# Fitting a nanobody to the surface of AlpA

The site on AlpA, a phage transcriptional regulator from Desulfovibrionales, poses a mixed chemical problem. A tryptophan and several aliphatic side chains lie among lysines, next to a strand with backbone groups available for hydrogen bonding. A binder has to cover the nonpolar surface without stripping water from polar groups that it leaves unpaired.

The target, possibly one domain of the protein: MSITLPETGFVRLPQVLQIIPVCKAAWWKGIVEGRYPKGVKLAPRTTAWRVEDIRALIDRLSNEGGA

The starting nanobody: QVQLQESGGGLVQAGGSLRLSCAASGSTDGLYVMGWYRQAPGKEREFVAGILDDGDTFYADSVKGRFTISRDNAKNTVYLQMNSLKPEDTAVYYCAVVALVYRAYGGSYDAGLDYWGQGTQVTVSS

Co-folded model of the target and the binder:
């Protein structure tokens, strides 16, 4: 089955990394360098990324790679 | 609340080495990188190196292979070993605890709480 990003809501890190296939260290580096979106802490032990932020990142990466 | 105390800066000749230390006290909630940023005169502050709670490390491309970040969990202290120093490494180096997440419960919204040390000067002469 293909990996599907929900239309709204949040996704956890494992699903983010399936969609944007970088290693975990590269993901965190991207955040601290301002290239990737920060996550959202929804509860003390719950961190996720907004779907719209991930979709925007996918669109940006696809456009840069399409040159 | 987190308090950061840096040490280890100084003057060194090109090709030399320095080791910076940053002792942290206090606590955070959330997901943070502890590490180093630097700012040269007239330039924007830039990321240098960071380490996560699980030990994962990452580096700016300009220092990769020359700098090594490490953590002593018992002392809650992070070290930056800087080898093969170049004049372009001259900057004020700031220890930082930087949020990787926004807080979306129990409070006002912001980009997360970041904590910064006072900075330590590193000067590399040619």
């Amino acid at each position: 089955m293909s990996i599907t990003l929900p239309e709204t809501g949040f996704v956890r890190l494992p699903q983010v990394l399936q969609i944007i296939p970088v290693c975990k260290a590269a993901w965190w580096k991207g955040i601290v360098e301002g290239r990737y979106p920060k996550g959202v802490k929804l509860a003390p032990r719950t961190t996720a990324w907004r779907v719209e932020d991930i979709r925007a990142l996918i669109d940006r990466l696809s456009n840069e790679g399409g040159a | 609340q987190v308090q950061l105390q840096e040490s280890g800066g100084g003057l060194v000749q090109a090709g030399g080495s320095l080791r910076l230390s940053c002792a942290a006290s206090g606590s955070t909630d959330g997901l943070y990188v502890m590490g180093w940023y630097r700012q040269a005169p007239g330039k924007e502050r830039e990321f240098v190196a960071g380490i996560l709670d699980d030990g994962d490390t990452f580096y700016a491309d300009s220092v990769k292979g020359r700098f090594t970040i490490s953590r002593d969990n018992a002392k809650n202290t992070v070290y930056l070993q800087m080898n093969s120093l170049k004049p372009e490494d001259t900057a004020v180096y700031y220890c930082a605890v930087v949020a990787l997440v926004y807080r979306a419960y129990g409070g006002s919204y912001d980009a997360g709480l970041d904590y910064w040390g006072q900075g330590t000067q590193v000067t590399v002469s040619s």

All structures and changes in binding described here are computational predictions, not experimental observations. Numbering is sequential along each chain and follows no antibody scheme. Target residues are labelled as such, and all others belong to the binder.

## CDR2 and the outskirts of CDR3

Design 1 makes the swap L52D in CDR2, where the leucine rests against target W28. It scores above the starting nanobody and becomes the current lead. D52 still touches the ring and adds a hydrogen bond to it. The likely benefit is that a carboxylate can accept a bond from the indole NH, which leucine cannot do.

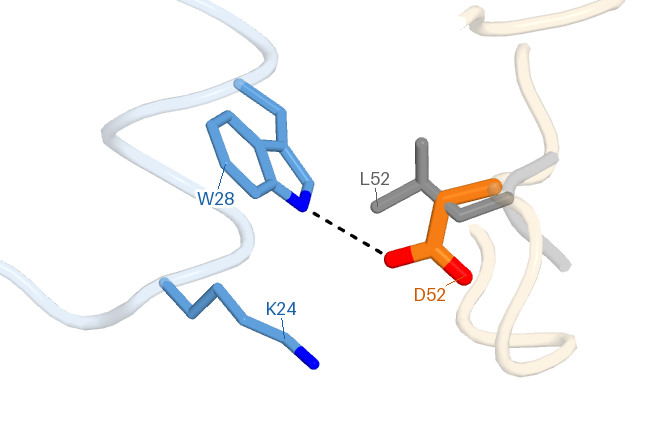
L52D beside target K24 and W28, with the old side chain gray, the new one orange and target residues blue. Each close-up shows one of several predicted models, with close polar atoms joined by dashes; a bond that most other predictions lack is treated as absent in the text.

Design 2 tries L113I at a CDR3 position with no lasting target contact. It ranks about level with the current lead, so L113 stays. Isoleucine makes no steady contact either, which fits a neutral exchange of similar side chains away from the interface.

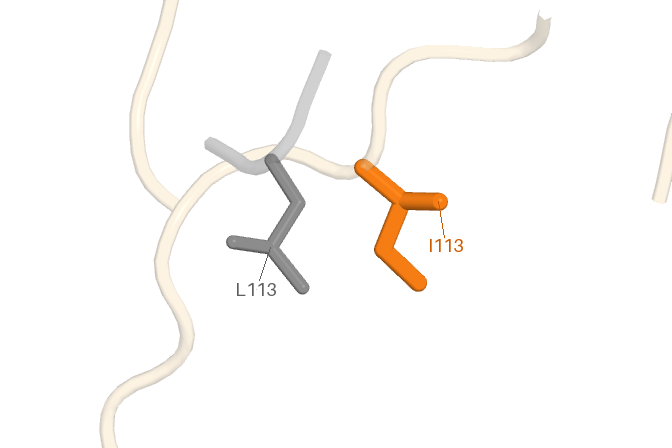
L113I, with no target residue near enough to draw.

Design 3 combines D54N and F58Y in CDR2 with A99D in CDR3. D54 forms a salt bridge with target K24, F58 lies against target A25 and W28, and A99 has a backbone hydrogen bond to target K38. The combination ranks far worse and is dropped. It has no reliable placement on the target, so new contacts cannot be read. Removing the charge that faces target K24 is a plausible cost, but the three swaps cannot be separated.

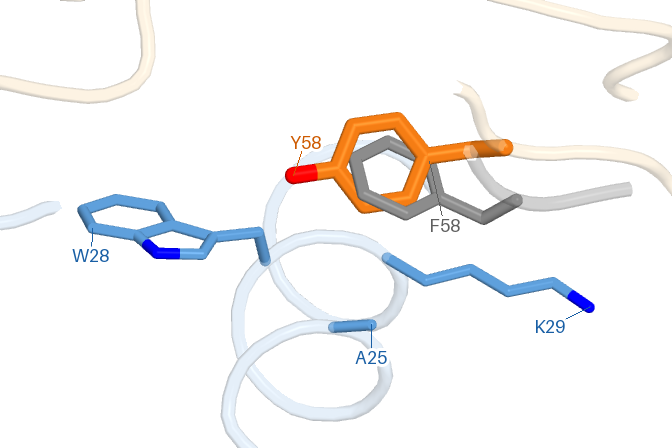
F58Y with target A25, W28 and K29.

## CDR3 and CDR1 along the target strand

Design 4 changes consecutive CDR3 residues with V101A, R103D and A104I. V101 contacts target G39 and K41, R103 only grazes target K41, and A104 shares a backbone hydrogen bond with that lysine. This design outperforms the current lead in silico, and all three swaps carry forward.

A101 now sits against target G39 and V40, D103 against target K41, and I104 against target V40. In CDR1, D29 gains a backbone hydrogen bond to target K41. Replacing a positive charge with a negative one beside a lysine probably helps, as may the nonpolar cover for the valine, though the gain belongs to the set.

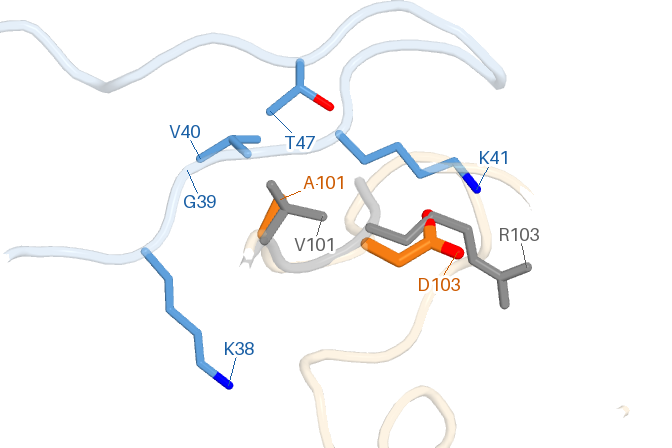
V101A and R103D along target K38, G39, V40, K41 and T47.

Design 5 introduces G30N in CDR1, where the glycine only brushes target K41. It scores far below the current lead, and G30 is kept. The predicted binding arrangement is uncertain. The loop may need a backbone shape that glycine adopts easily, or may lack room for a side chain.

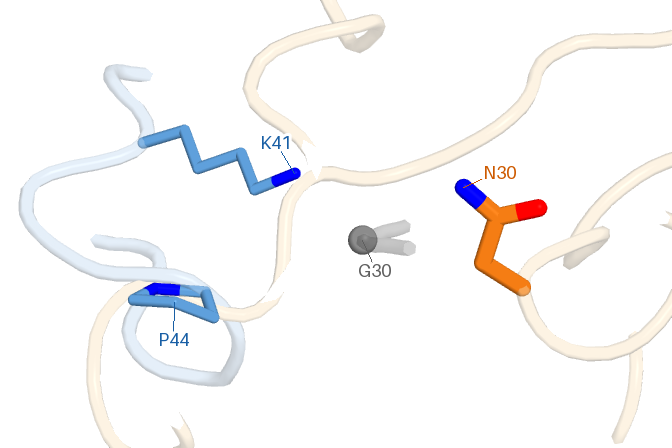
G30N laid onto the earlier design's pose, near target K41 and P44.

Design 6 makes D103E, Y109W and D114Y in CDR3. D103 leans on target K41, Y109 has no stable contact, and D114 lightly touches target K38. The result ranks far worse and is set aside. E103 forms a salt bridge with target K41, W109 remains unengaged, and Y114 stays at the fringe of target K38, while Y105 loses contact with target P44. These small shifts do not explain so large a drop, but they show that a new salt bridge does not guarantee a better design.

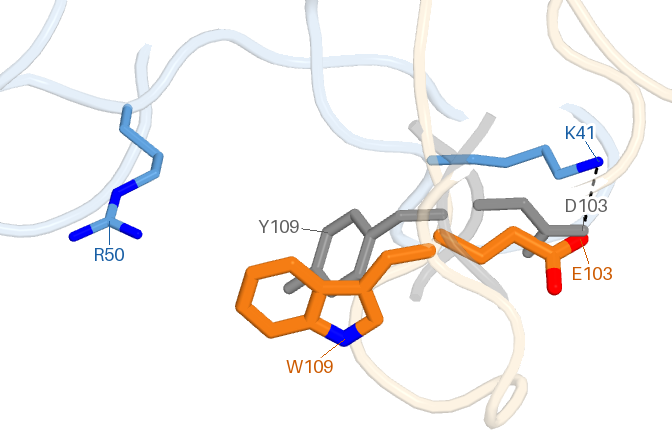
D103E and Y109W with target K41 and R50.

Design 7 pairs Y105I with D114N in CDR3. Y105 lies across target L42, A43 and P44, while D114 just reaches target K38. The pair ranks better and joins the current lead.

I105 has no persistent contact, and N114 is as marginal as its predecessor. The gains appear elsewhere: D29 meets target P44, D103 forms a salt bridge with target K41, and Y109 settles against target R50. Removing the bulky tyrosine may let the loops reseat, although neither swap is tested alone.

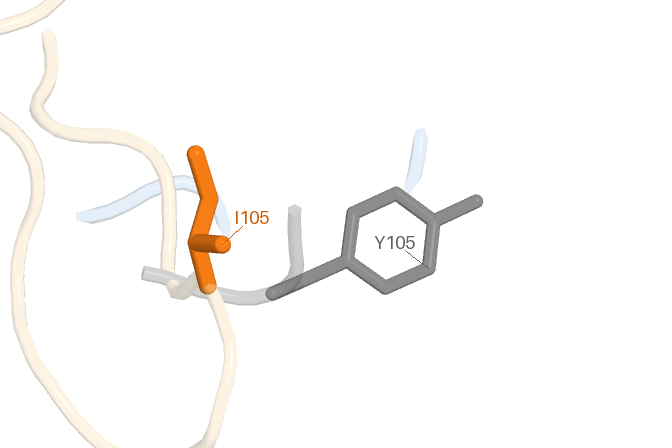
Y105I, with the old binder laid onto the new pose and no target residue close enough to show.

## Around the target helix and its tryptophan

Design 8 tests F58L in CDR2, where the phenylalanine spans target A25, W28 and K29. It underperforms the current lead in silico, so F58 remains. Leucine reaches the same residues, yet D29 loses its backbone hydrogen bond to target K41 and its contact with target P44. The broad aromatic ring may hold the nanobody at an angle that lets CDR1 engage.

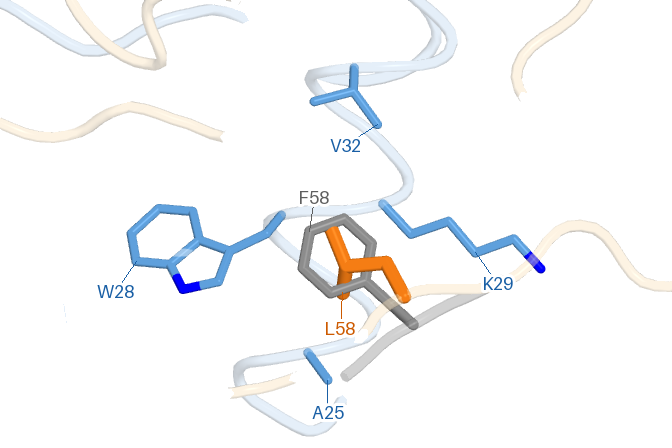
F58L against target A25, W28, K29 and V32.

Design 9 spreads L31M, D56V and N114I over the three CDRs. L31 touches target W28 and T47, D56 makes a salt bridge with target K24, and N114 skims target K38. It scores far below the current lead and is not kept. M31 preserves the leucine's contacts, V56 trades the salt bridge for contact with target A25, and I114 has no steady partner. The lost charge pair is the most visible suspect, and design 3 also removes an acid facing target K24, but neither design isolates that change.

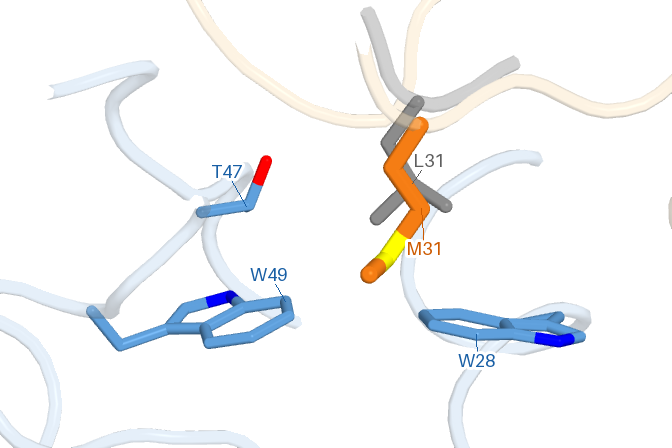
L31M among target W28, T47 and W49.

Design 10 brings together L31H in CDR1 and L100M and Y102I in CDR3. L31 contacts target W28 and T47. L100 nestles against target W28 and I31 and pairs its backbone with target G39. Y102 lies along target K38, with backbone bonds to target G39 and K41. The trio ranks far worse and is discarded. No dependable complex emerges. Disturbing the cover on the tryptophan and the strand pairing at once may be responsible.

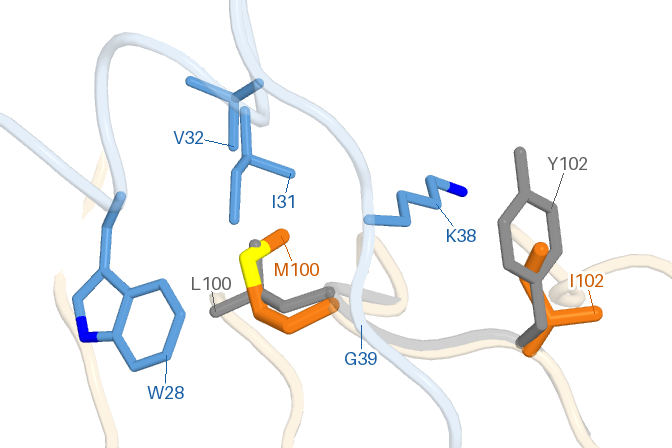
L100M and Y102I with target W28, I31, V32, K38 and G39.

Design 11 exchanges isomers in CDR3 through L100I and I104L. L100 sits against target W28 and I31, and I104 against target V40. In silico it underperforms by a wide margin, and neither swap is kept. I100 retains the leucine's contacts, including the backbone bond to target G39. L104, however, leaves target V40 and only grazes target K41, and D29 loses its backbone bond to that lysine. Side-chain branching seems to matter at one or both positions.

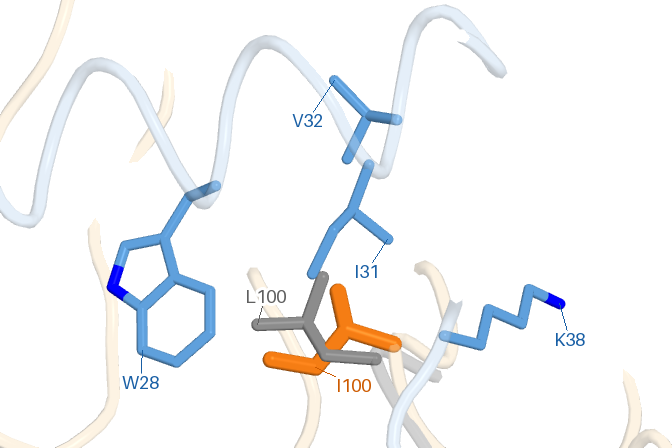
L100I beside target W28, I31, V32 and K38.

Design 12 makes L100F alone, replacing the leucine that touches target W28 and I31 and bonds to the backbone of target G39. It ranks far worse, leaving L100 in place. The variant cannot be positioned with confidence. Since phenylalanine is also nonpolar, the likely problem is the size or shape of its rigid ring.

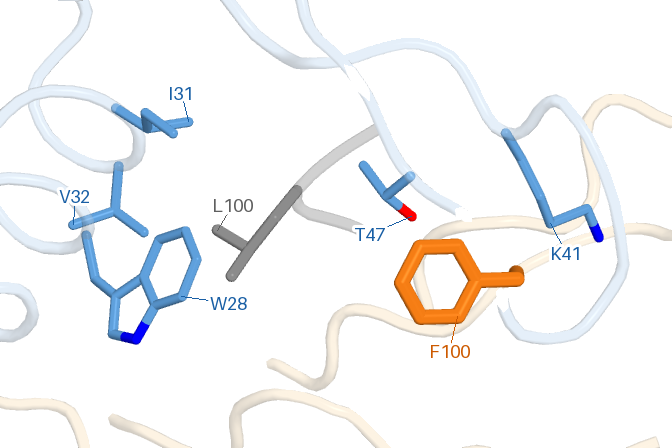
L100F laid onto the earlier design's pose, with target W28, I31, V32, K41 and T47.

Design 13 couples F58L with V98S in CDR3. F58 covers target A25, W28 and K29, whereas V98 scarcely reaches target V32. The pair scores far below the current lead and is dropped. Its bound geometry is unresolved. F58L alone costs less, so serine appears to add harm, perhaps by weakening nonpolar support at the base of CDR3.

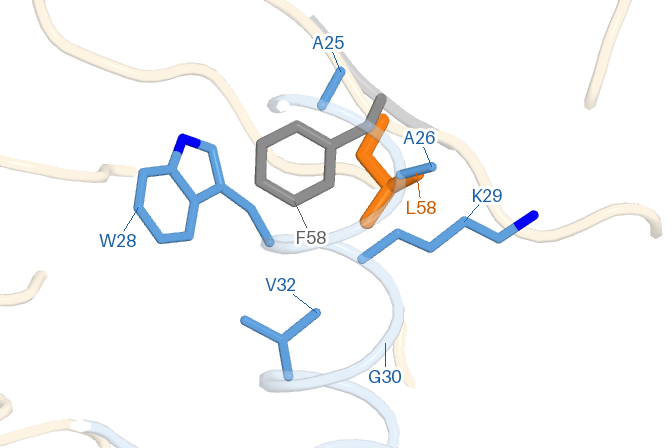
F58L laid onto the earlier design's pose, near target residues including A25, W28, K29 and V32.

Design 14 makes L100E and Y109H in CDR3. L100 adjoins target W28 and I31, and Y109 rests on target V40 and R50. Ranking far worse, it leaves the current lead unchanged. The prediction offers no trustworthy view of the contacts. Pressing a carboxylate against nonpolar side chains is probably costly, though the loss of the tyrosine may contribute.

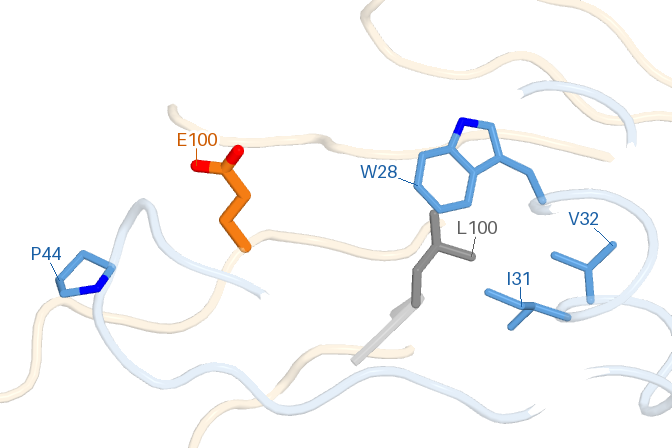
L100E laid onto the earlier design's pose, with target W28, I31, V32 and P44.

Design 15 applies only L100K to the same leucine beside target W28 and I31. It underperforms heavily in silico and is not retained. Again no convincing arrangement is found. Lysine's charged tip probably suits this nonpolar spot poorly, especially on a lysine-rich surface. Taken together, the variants at position 100 suggest a need for both leucine's hydrophobicity and its shape.

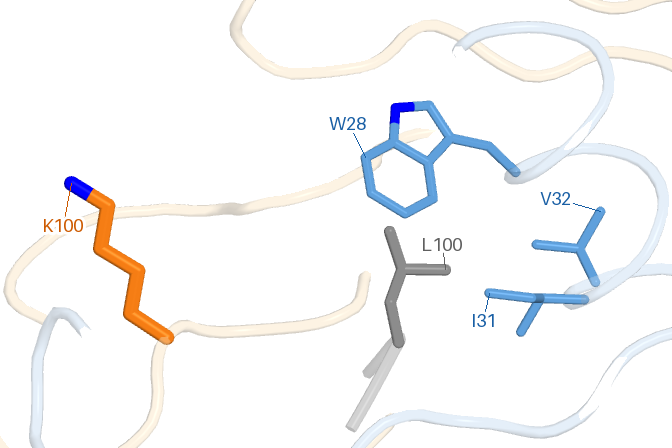
L100K laid onto the earlier design's pose, beside target W28, I31 and V32.

## The CDR3 periphery and the helix face

Design 16 reverses a CDR3 charge with D110R, where the aspartate has no sustained target contact. It scores above the current lead and takes its place. R110 makes no steady contact either, but in CDR1, L31 gains contact with target W49 and V33 with target W28. An indirect effect on loop conformation is possible, since contacts at position 110 do not explain the improvement.

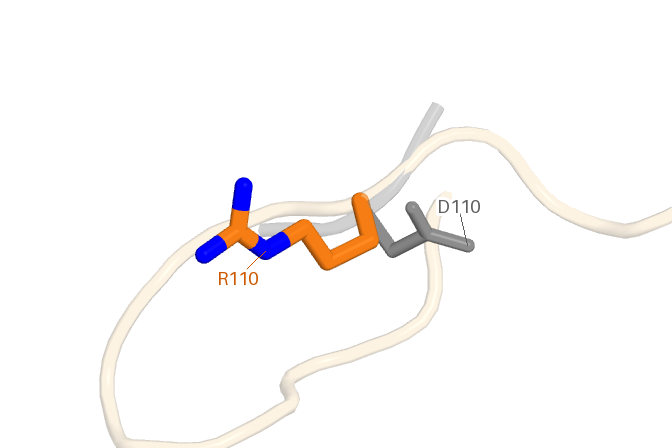
D110R, with no target residue within drawing range.

Design 17 combines F58L with V98I. F58 lies over target A25, W28 and K29, and V98 makes glancing contact with target V32. It ranks far worse, and both swaps are rejected. L58 keeps only target K29, and I98 has no lasting contact. D29 also loses its salt bridge to target K41, framework F47 its contact with target E33, and Y59 its backbone hydrogen bond to target K29. Such scattered losses suggest that the whole nanobody shifts, with V98I probably compounding the cost of F58L.

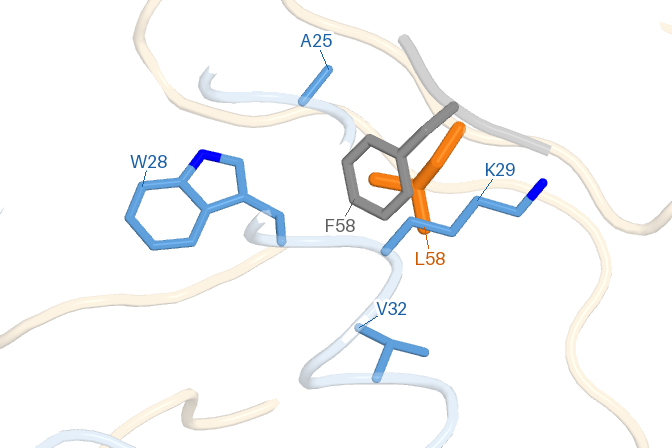
F58L with target A25, W28, K29 and V32.

## The whole interface

Design 16 is the overall best and ranks far better than the starting nanobody. It carries L52D, V101A, R103D, A104I, Y105I, D110R and D114N.

Its sequence: QVQLQESGGGLVQAGGSLRLSCAASGSTDGLYVMGWYRQAPGKEREFVAGIDDDGDTFYADSVKGRFTISRDNAKNTVYLQMNSLKPEDTAVYYCAVVALAYDIIGGSYRAGLNYWGQGTQVTVSS

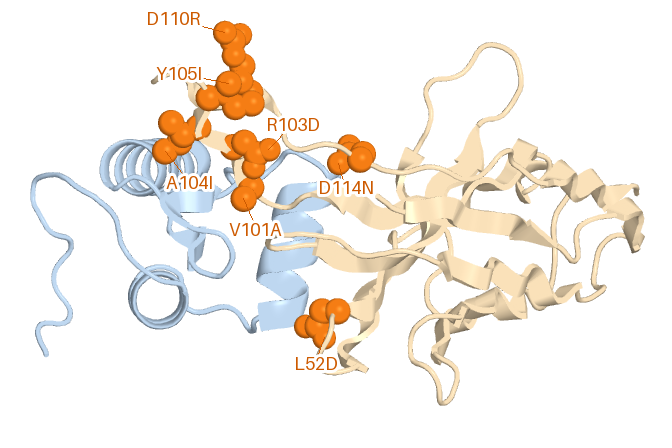
The final complex, with the target pale blue, the binder pale orange and side chains that differ from the start as orange spheres.

The predictions favor a closely fitted nonpolar cluster around target W28, built from L31, V33, F58 and L100. Single swaps give the clearest support for leucine at 100, phenylalanine at 58, and an aspartate at 52 that hydrogen bonds to the indole. Along the target strand, the favored design pairs the backbones of L100 and Y102 with target G39 and K41, and covers target V40 with small A101, branched I104 and aromatic Y109.

Around this core, the predictions favor acids facing lysines: D52 and D54 at target K24, framework D61 at target K29, and D29 and D103 at target K41. That preference is local, since arginine ranks better than aspartate at 110, away from direct contact.

The changes to avoid, by these predictions, are a charge or an aromatic ring at 100, leucine at 58 and asparagine in place of G30. Removing the acids at 54 and 56 also looks risky, although that evidence comes only from combined swaps.